Side chain swaps in a minibinder against GFA

The starting design is an 85-residue helical minibinder modelled against the glutathione-dependent formaldehyde-activating enzyme (GFA) from Alteromonadales. It meets the target mainly through the end of its third helix and the short tail that follows.

Target sequence: MTNIKESTVKPSHPLTGGCLCNKVRYRVTGQPFDADFCHCRHCQKSTGSVVGAWMDFKREQVAWLTEPPKEFASSEHVRRGFCQHCGSQVSFRDLRYGQYLTLSITTLDEPNTIKPNYHIYTDSQLEWFNIQDDCPRYAKNRR

Starting binder: NYVIDYEGMTDAQMDEILRELREPALEIDPEEDEDYAEYVALLKEAEEIMRQYYAGNLTQTEGHAQAGAIVDQVMPILYVAFKPQ

Predicted starting complex, target first:
Amino acid sequence: MTNIKESTVKPSHPLTGGCLCNKVRYRVTGQPFDADFCHCRHCQKSTGSVVGAWMDFKREQVAWLTEPPKEFASSEHVRRGFCQHCGSQVSFRDLRYGQYLTLSITTLDEPNTIKPNYHIYTDSQLEWFNIQDDCPRYAKNRR
Amino acid sequence: NYVIDYEGMTDAQMDEILRELREPALEIDPEEDEDYAEYVALLKEAEEIMRQYYAGNLTQTEGHAQAGAIVDQVMPILYVAFKPQ
């Protein structure tokens, strides 16, 4: 679970990001402990995109600099955070693991800073969409 | 509350956490996933720490703190491995 350190040469700290209208902004310290492409139907529908790109943090690494995102309960345990003003999808969390918070890589001010290391839920990957990389692919979650 | 208080929990609560962590390991093929090998090794270390505590070689505070530190290393692996839609 230390693969993120190998893929993120720069910057060393801190990362910032936010929604399209900047009414939801965050600052993170340190590095995410994981990053993935998620092809699940919930990611596709909630983001309106072919794939989600996500980075995982311990909750204490994340500070909301403004209002936090509003949350939608997409399932019993999942809360998907979005800006109530512009609709940007910003965060994901699993209530069973309240100590963690997942943020959208594409909401980073410098989104090239964090690179996903593998793909999950490829059983619902769109057949006409491919990413050219050598990363592992998992049909559902990693296990 | 974002921090788990391992030192304040009972032996039964700690044993239950370790049991819950062990259950996913029973369904994973260690030869197919390098991260699984790390997770299994960490779990074995935490179980050994608790055995040393029960044998009287560690205090409860030492046993729970040391096993808890390993649980903190295992939990993000599980968060990543079993991410729901």

In helix 3, binder residues M75, P76, Y79 and V80 lie against an aromatic patch formed by target F33, Y97 and Y100. In the tail, K83 pairs with target D36 and D56, and P84 and Q85 continue along the surface. Binder I28, D35, A81 and F82 gather around the target's terminal arginines, R142 and R143.

All structures here are computed, and each change in binding reflects how a prediction model rates the interface, not a measurement. Each mutant is built from and compared with the reference, meaning the best design so far.

The first swap is Y79Q, in helix 3. The tyrosine rests against target F33, D56, Y97 and Y100 and hydrogen bonds to T102. With glutamine, predicted binding is weaker, and the starting design remains the reference. The mutant cannot be placed reliably, so its contacts are unknown. Glutamine can still make hydrogen bonds, but it probably cannot stand in for a broad ring among aromatic neighbours.

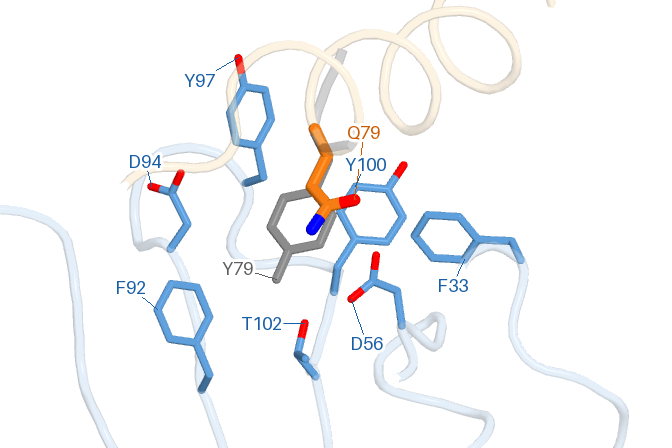
Y79Q, with the old side chain in gray, the new one in orange, and target residues including F33, Y97, Y100 and T102 in blue. The close-ups each come from a single predicted structure, whose polar contacts are dashed; only those that persist from model to model count as bonds in the text.

D33S changes a binder loop aspartate that only grazes target R142 and R143. Predicted affinity rises, and this mutant becomes the reference. Serine makes just as little contact, but elsewhere binder E27 gains a salt bridge to target R143, V80 meets target R142, and Y2 meets target Q99. The benefit may be indirect, with a small neutral residue letting the binder settle differently.

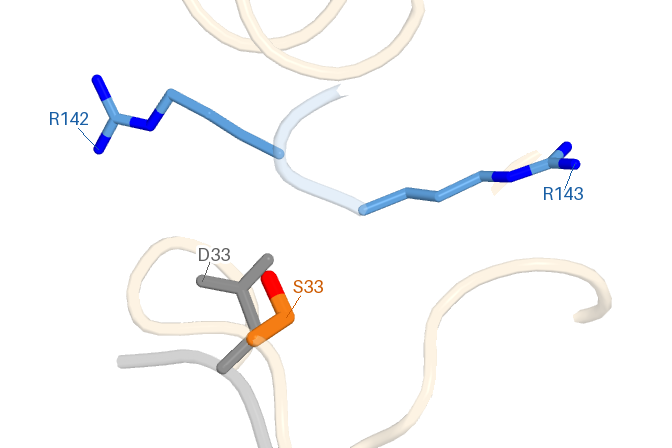
D33S beside target R142 and R143, with the old binder overlaid on the new pose.

F82N and K83T come as a pair. Binder F82 leans on target R143, while K83 forms salt bridges with target D36 and D56, touches F92 and I120, and hydrogen bonds through its backbone to Y121 and N141. The mutant is expected to be a much weaker binder and is set aside. No trustworthy pose emerges. Losing both a ring and a charge is a plausible cause, though this mutant cannot divide the blame.

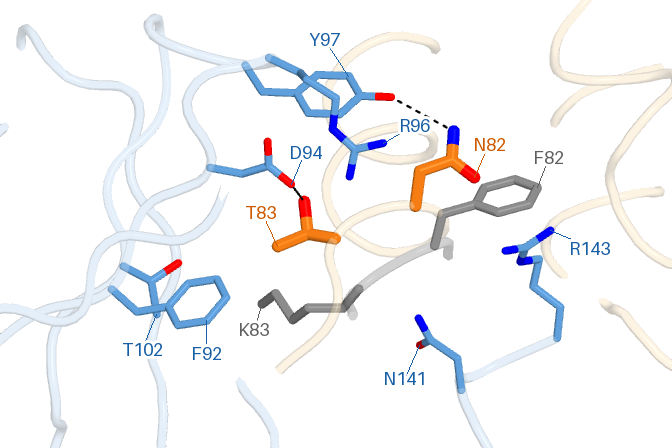
F82N and K83T, shown with target residues including F92, D94, N141 and R143.

A81L enlarges a helix 3 alanine whose backbone hydrogen bonds to the backbone of target R142 and R143. The swap is predicted to be harmless but no help, so alanine stays. Leucine preserves those bonds and adds packing against R142. What matters here seems to be the main chain, which both residues supply.

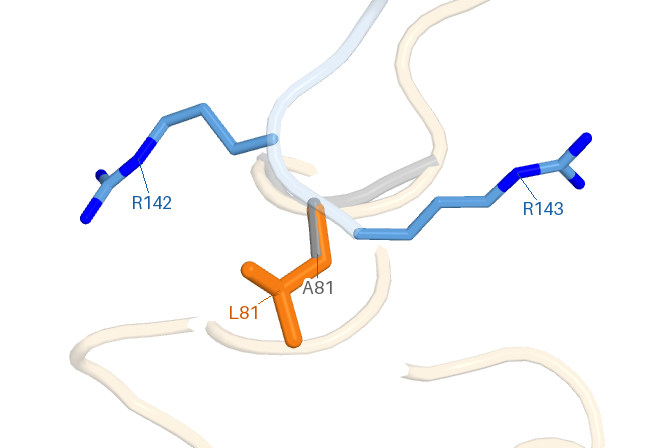
A81L next to target R142 and R143.

In the binder's tail, P84K replaces a proline nestled against target V78, F92 and D94. Predicted affinity falls, and the proline is retained. Lysine lies against target C38 and I120 instead. Binder A81 loses its backbone bonds to target R142 and R143, although new backbone bonds form from A81 to target N141 and from F82 to target R96. Proline's compact, rigid ring probably both fits its site and steers the neighbouring chain.

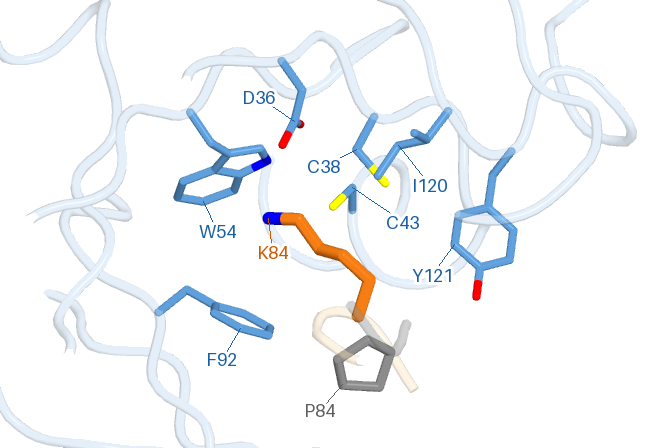
P84K among target residues including C38, F92 and I120.

P76I replaces another proline, this one inside helix 3 and touching target F33 and Y100. The swap is predicted to be helpful and is carried forward. Isoleucine keeps both partners and adds a hydrogen bond from its backbone to Y100. Proline lacks the amide hydrogen that helices use, so isoleucine may allow a more regular helix while offering the two rings a nonpolar surface.

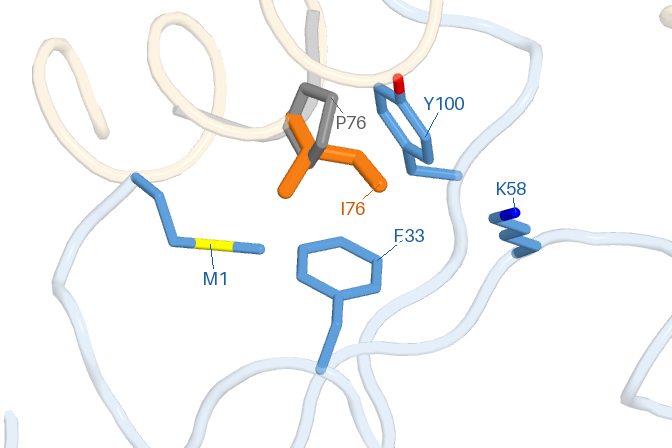
P76I with target M1, F33, K58 and Y100.

E34P puts a proline into a binder loop, in place of a glutamate that hydrogen bonds to target Y138. Predicted binding is stronger, making this the new reference. The proline sits against target Y138 and R142, and neighbouring S33 now bonds to the backbone of R142 and presses on R143. A stiffer loop may be holding the serine in place, with the new packing making up for the lost polar contact.

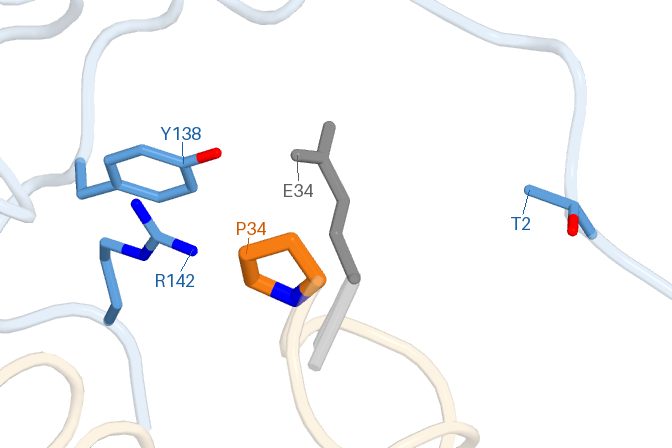
E34P near target T2, Y138 and R142.

At the binder's very end, Q85V changes a glutamine lying against target C40, H42 and Y121. Predicted affinity holds about level, and the reference keeps its glutamine. Valine touches the same residues, which suggests that this spot does not depend on a polar amide.

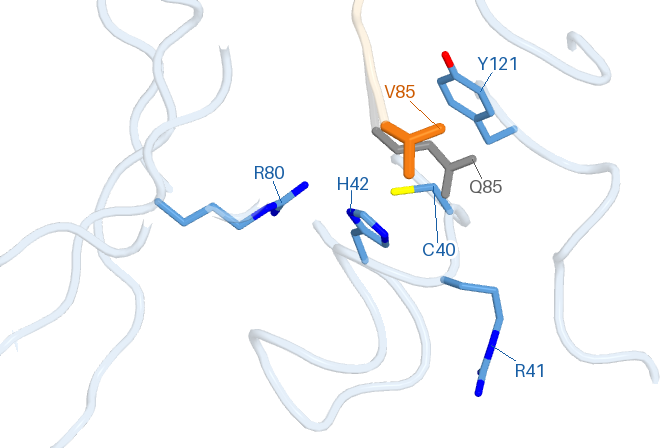
Q85V with target residues including C40, H42 and Y121.

K83Y exchanges the tail lysine, the partner of target D36 and D56, for an aromatic residue. This is expected to reduce affinity, so it is not adopted. Tyrosine maintains the packing on target F92 and I120 and the backbone bonds to Y121 and N141, but the salt bridges are gone. With so much else preserved, the missing positive charge is the likeliest explanation.

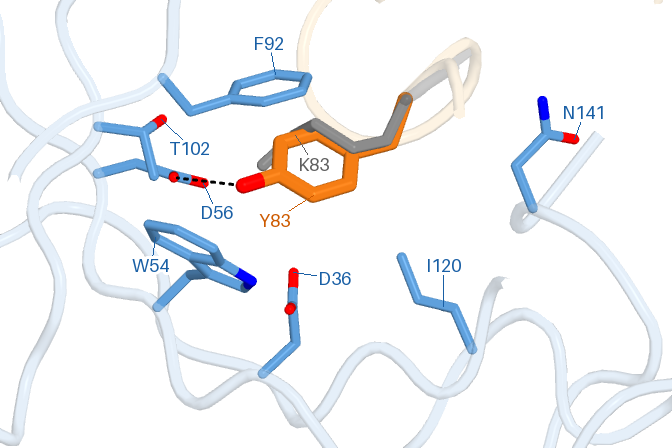
K83Y among target residues including D36, D56, F92 and I120.

In helix 2, D35G removes an aspartate that forms a salt bridge with target R142. The mutant is expected to be a weaker binder, and the reference stands. Glycine makes no lasting contact with the target. A backbone bond between binder D29 and target R143 also disappears, as does the packing of K83 on target F92. Beyond the lost charge pair, glycine's flexibility may loosen this stretch of the binder.

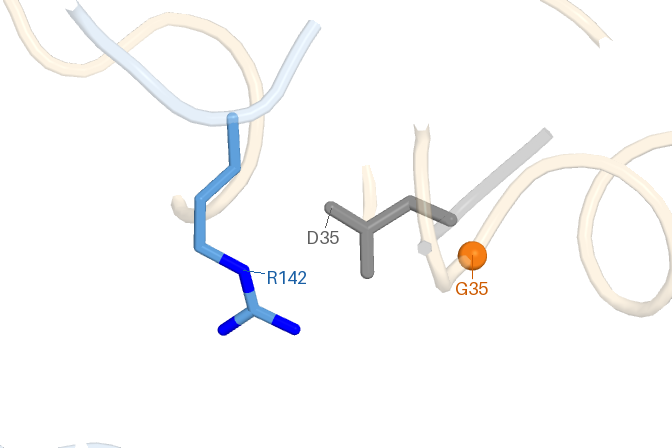
D35G opposite target R142.

P24L and L78A are made together. P24, in helix 1, has no consistent contact with the target, and L78, in helix 3, touches target Y97. The pair is expected to enhance affinity, and both swaps enter the reference. L24 just brushes Y97, A78 still rests on it, and the backbone of binder E27 gains a hydrogen bond to target R143. Removing a helical proline could help, as could trimming the side chain beside Y97, but neither swap is tested alone.

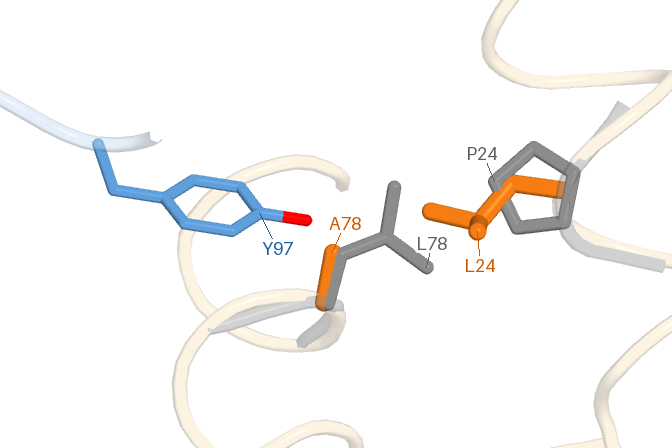
P24L and L78A with target Y97.

P84R returns to the tail proline that sits on target V78, F92 and D94. Predicted affinity falls sharply, and the swap is dropped. The arginine ends up close to target R96 and R143, where like charges probably repel. Binder K83 picks up new contacts, including a salt bridge to target D34, but Q85 loses target H42 and E27 loses its backbone bond to R143. As with lysine, a long, positive side chain seems a poor substitute for the small ring.

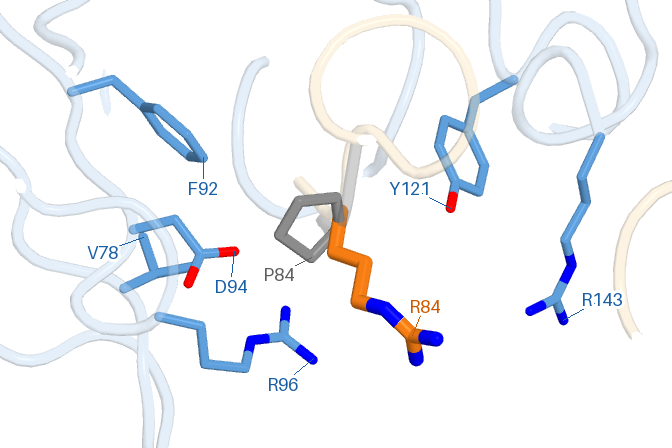
P84R with target residues including V78, F92, R96 and R143.

F82Q alters the helix 3 phenylalanine that lies along target R143. The change is predicted to be harmful, so phenylalanine stays. Glutamine still reaches R143, but binder E27 and D29 both lose their backbone bonds to that residue. An aromatic face pairs well with arginine, and the ring may hold R143 where the rest of the binder can engage it.

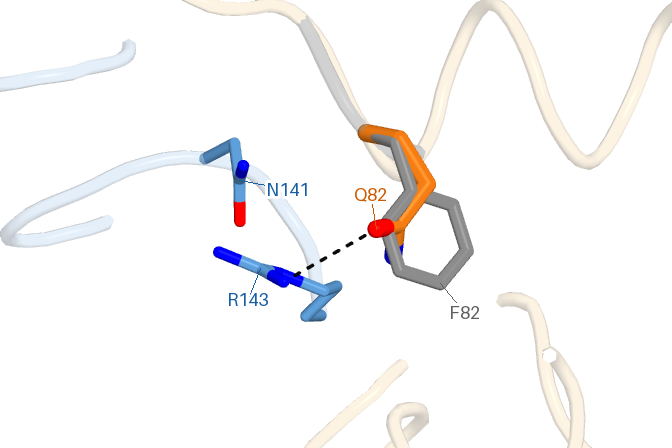
F82Q beside target N141 and R143.

K83L puts a nonpolar side chain in place of the lysine that bridges target D36 and D56 and touches F92 and I120. Predicted binding is far weaker, leaving the reference unchanged. Leucine lies against target D94 and Y97 instead, keeping the backbone bond to N141 but not the one to Y121. Binder E27, D29 and V80 also lose contacts with the target's terminal arginines. Tyrosine gave up the charge but stayed in place, whereas leucine gives up both, which may explain the larger penalty.

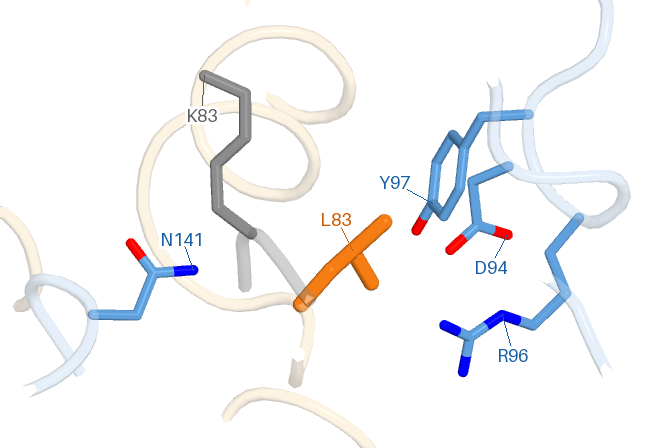
K83L with target D94, R96, Y97 and N141, the old binder overlaid on the new pose.

Y2Q and M75F combine swaps far apart in the binder's sequence. Y2 rests on target G98 and Q99, while M75 only skims target Y97, Q99 and Y100. Predicted binding is essentially unchanged, and neither swap is kept. Q2 has only faint contact with G98 and Q99, and F75 settles against Y100. A loss and a gain may cancel, or neither may matter much.

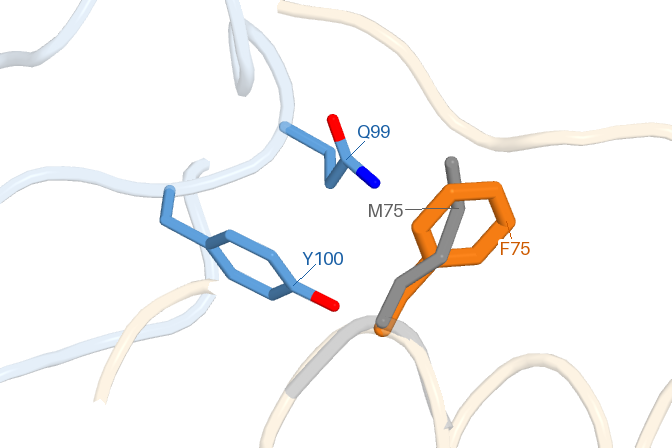
M75F near target Q99 and Y100.

I76N and A81G both fall in helix 3. I76 touches target F33 and Y100, and A81 makes backbone bonds with target R142 and R143. Together the swaps are expected to reduce affinity, and they are left out. Those contacts survive, and asparagine even adds a hydrogen bond to Y100, while binder D72 gains a salt bridge to target K58. However, E27 loses its backbone bond to R143, and K83 parts from target I120. The contacts alone do not explain the result. Both new residues tend to destabilize helices, and asparagine is polar for an aromatic patch, but their effects cannot be separated.

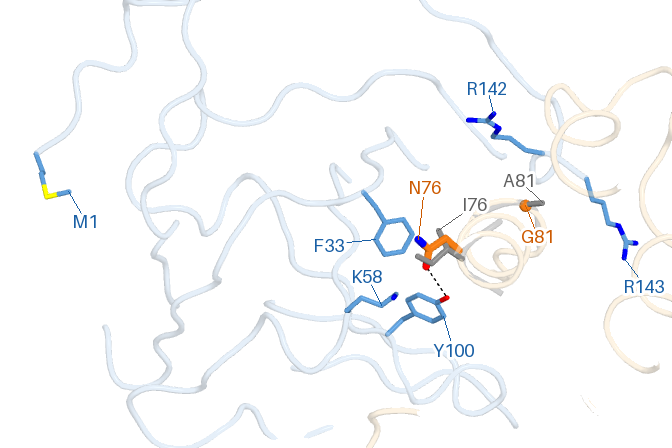
I76N and A81G with target residues including F33, Y100, R142 and R143.

The best design of the series carries P24L, D33S, E34P, P76I and L78A. Its predicted binding is much stronger than that of the start, and its interface is modelled with confidence.

Final binder: NYVIDYEGMTDAQMDEILRELRELALEIDPEESPDYAEYVALLKEAEEIMRQYYAGNLTQTEGHAQAGAIVDQVMIIAYVAFKPQ

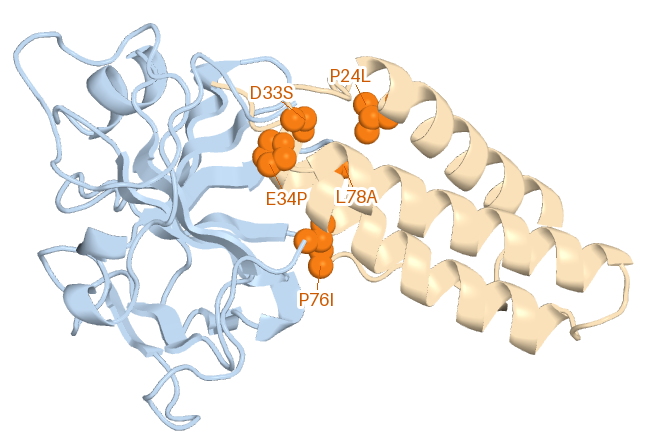
The final complex, with the target in pale blue, the binder in pale orange, and side chains that differ from the start as orange spheres.

Against this target, the predictions favor a binder that serves three areas. The aromatic patch of target F33, Y97 and Y100 prefers tyrosine to glutamine at binder position 79, and nonpolar isoleucine to proline at 76. Along the tail, target D36 and D56 call for a positive lysine at 83, followed by a compact proline at 84 against target V78 and F92. The target's terminal R142 and R143 are best met by an acidic residue at 35, an aromatic ring at 82, serine and proline at 33 and 34, and backbone hydrogen bonds from 27, 29 and 81.

Leucine at binder position 24 and alanine at 78 are favored as a pair, and there is room for leucine at 81, valine at 85, or the joint change at 2 and 75. The predictions argue against an uncharged residue at 83, a long positive one at 84, polar amides in place of the rings at 79 and 82, glycine at 35, and asparagine at 76 combined with glycine at 81.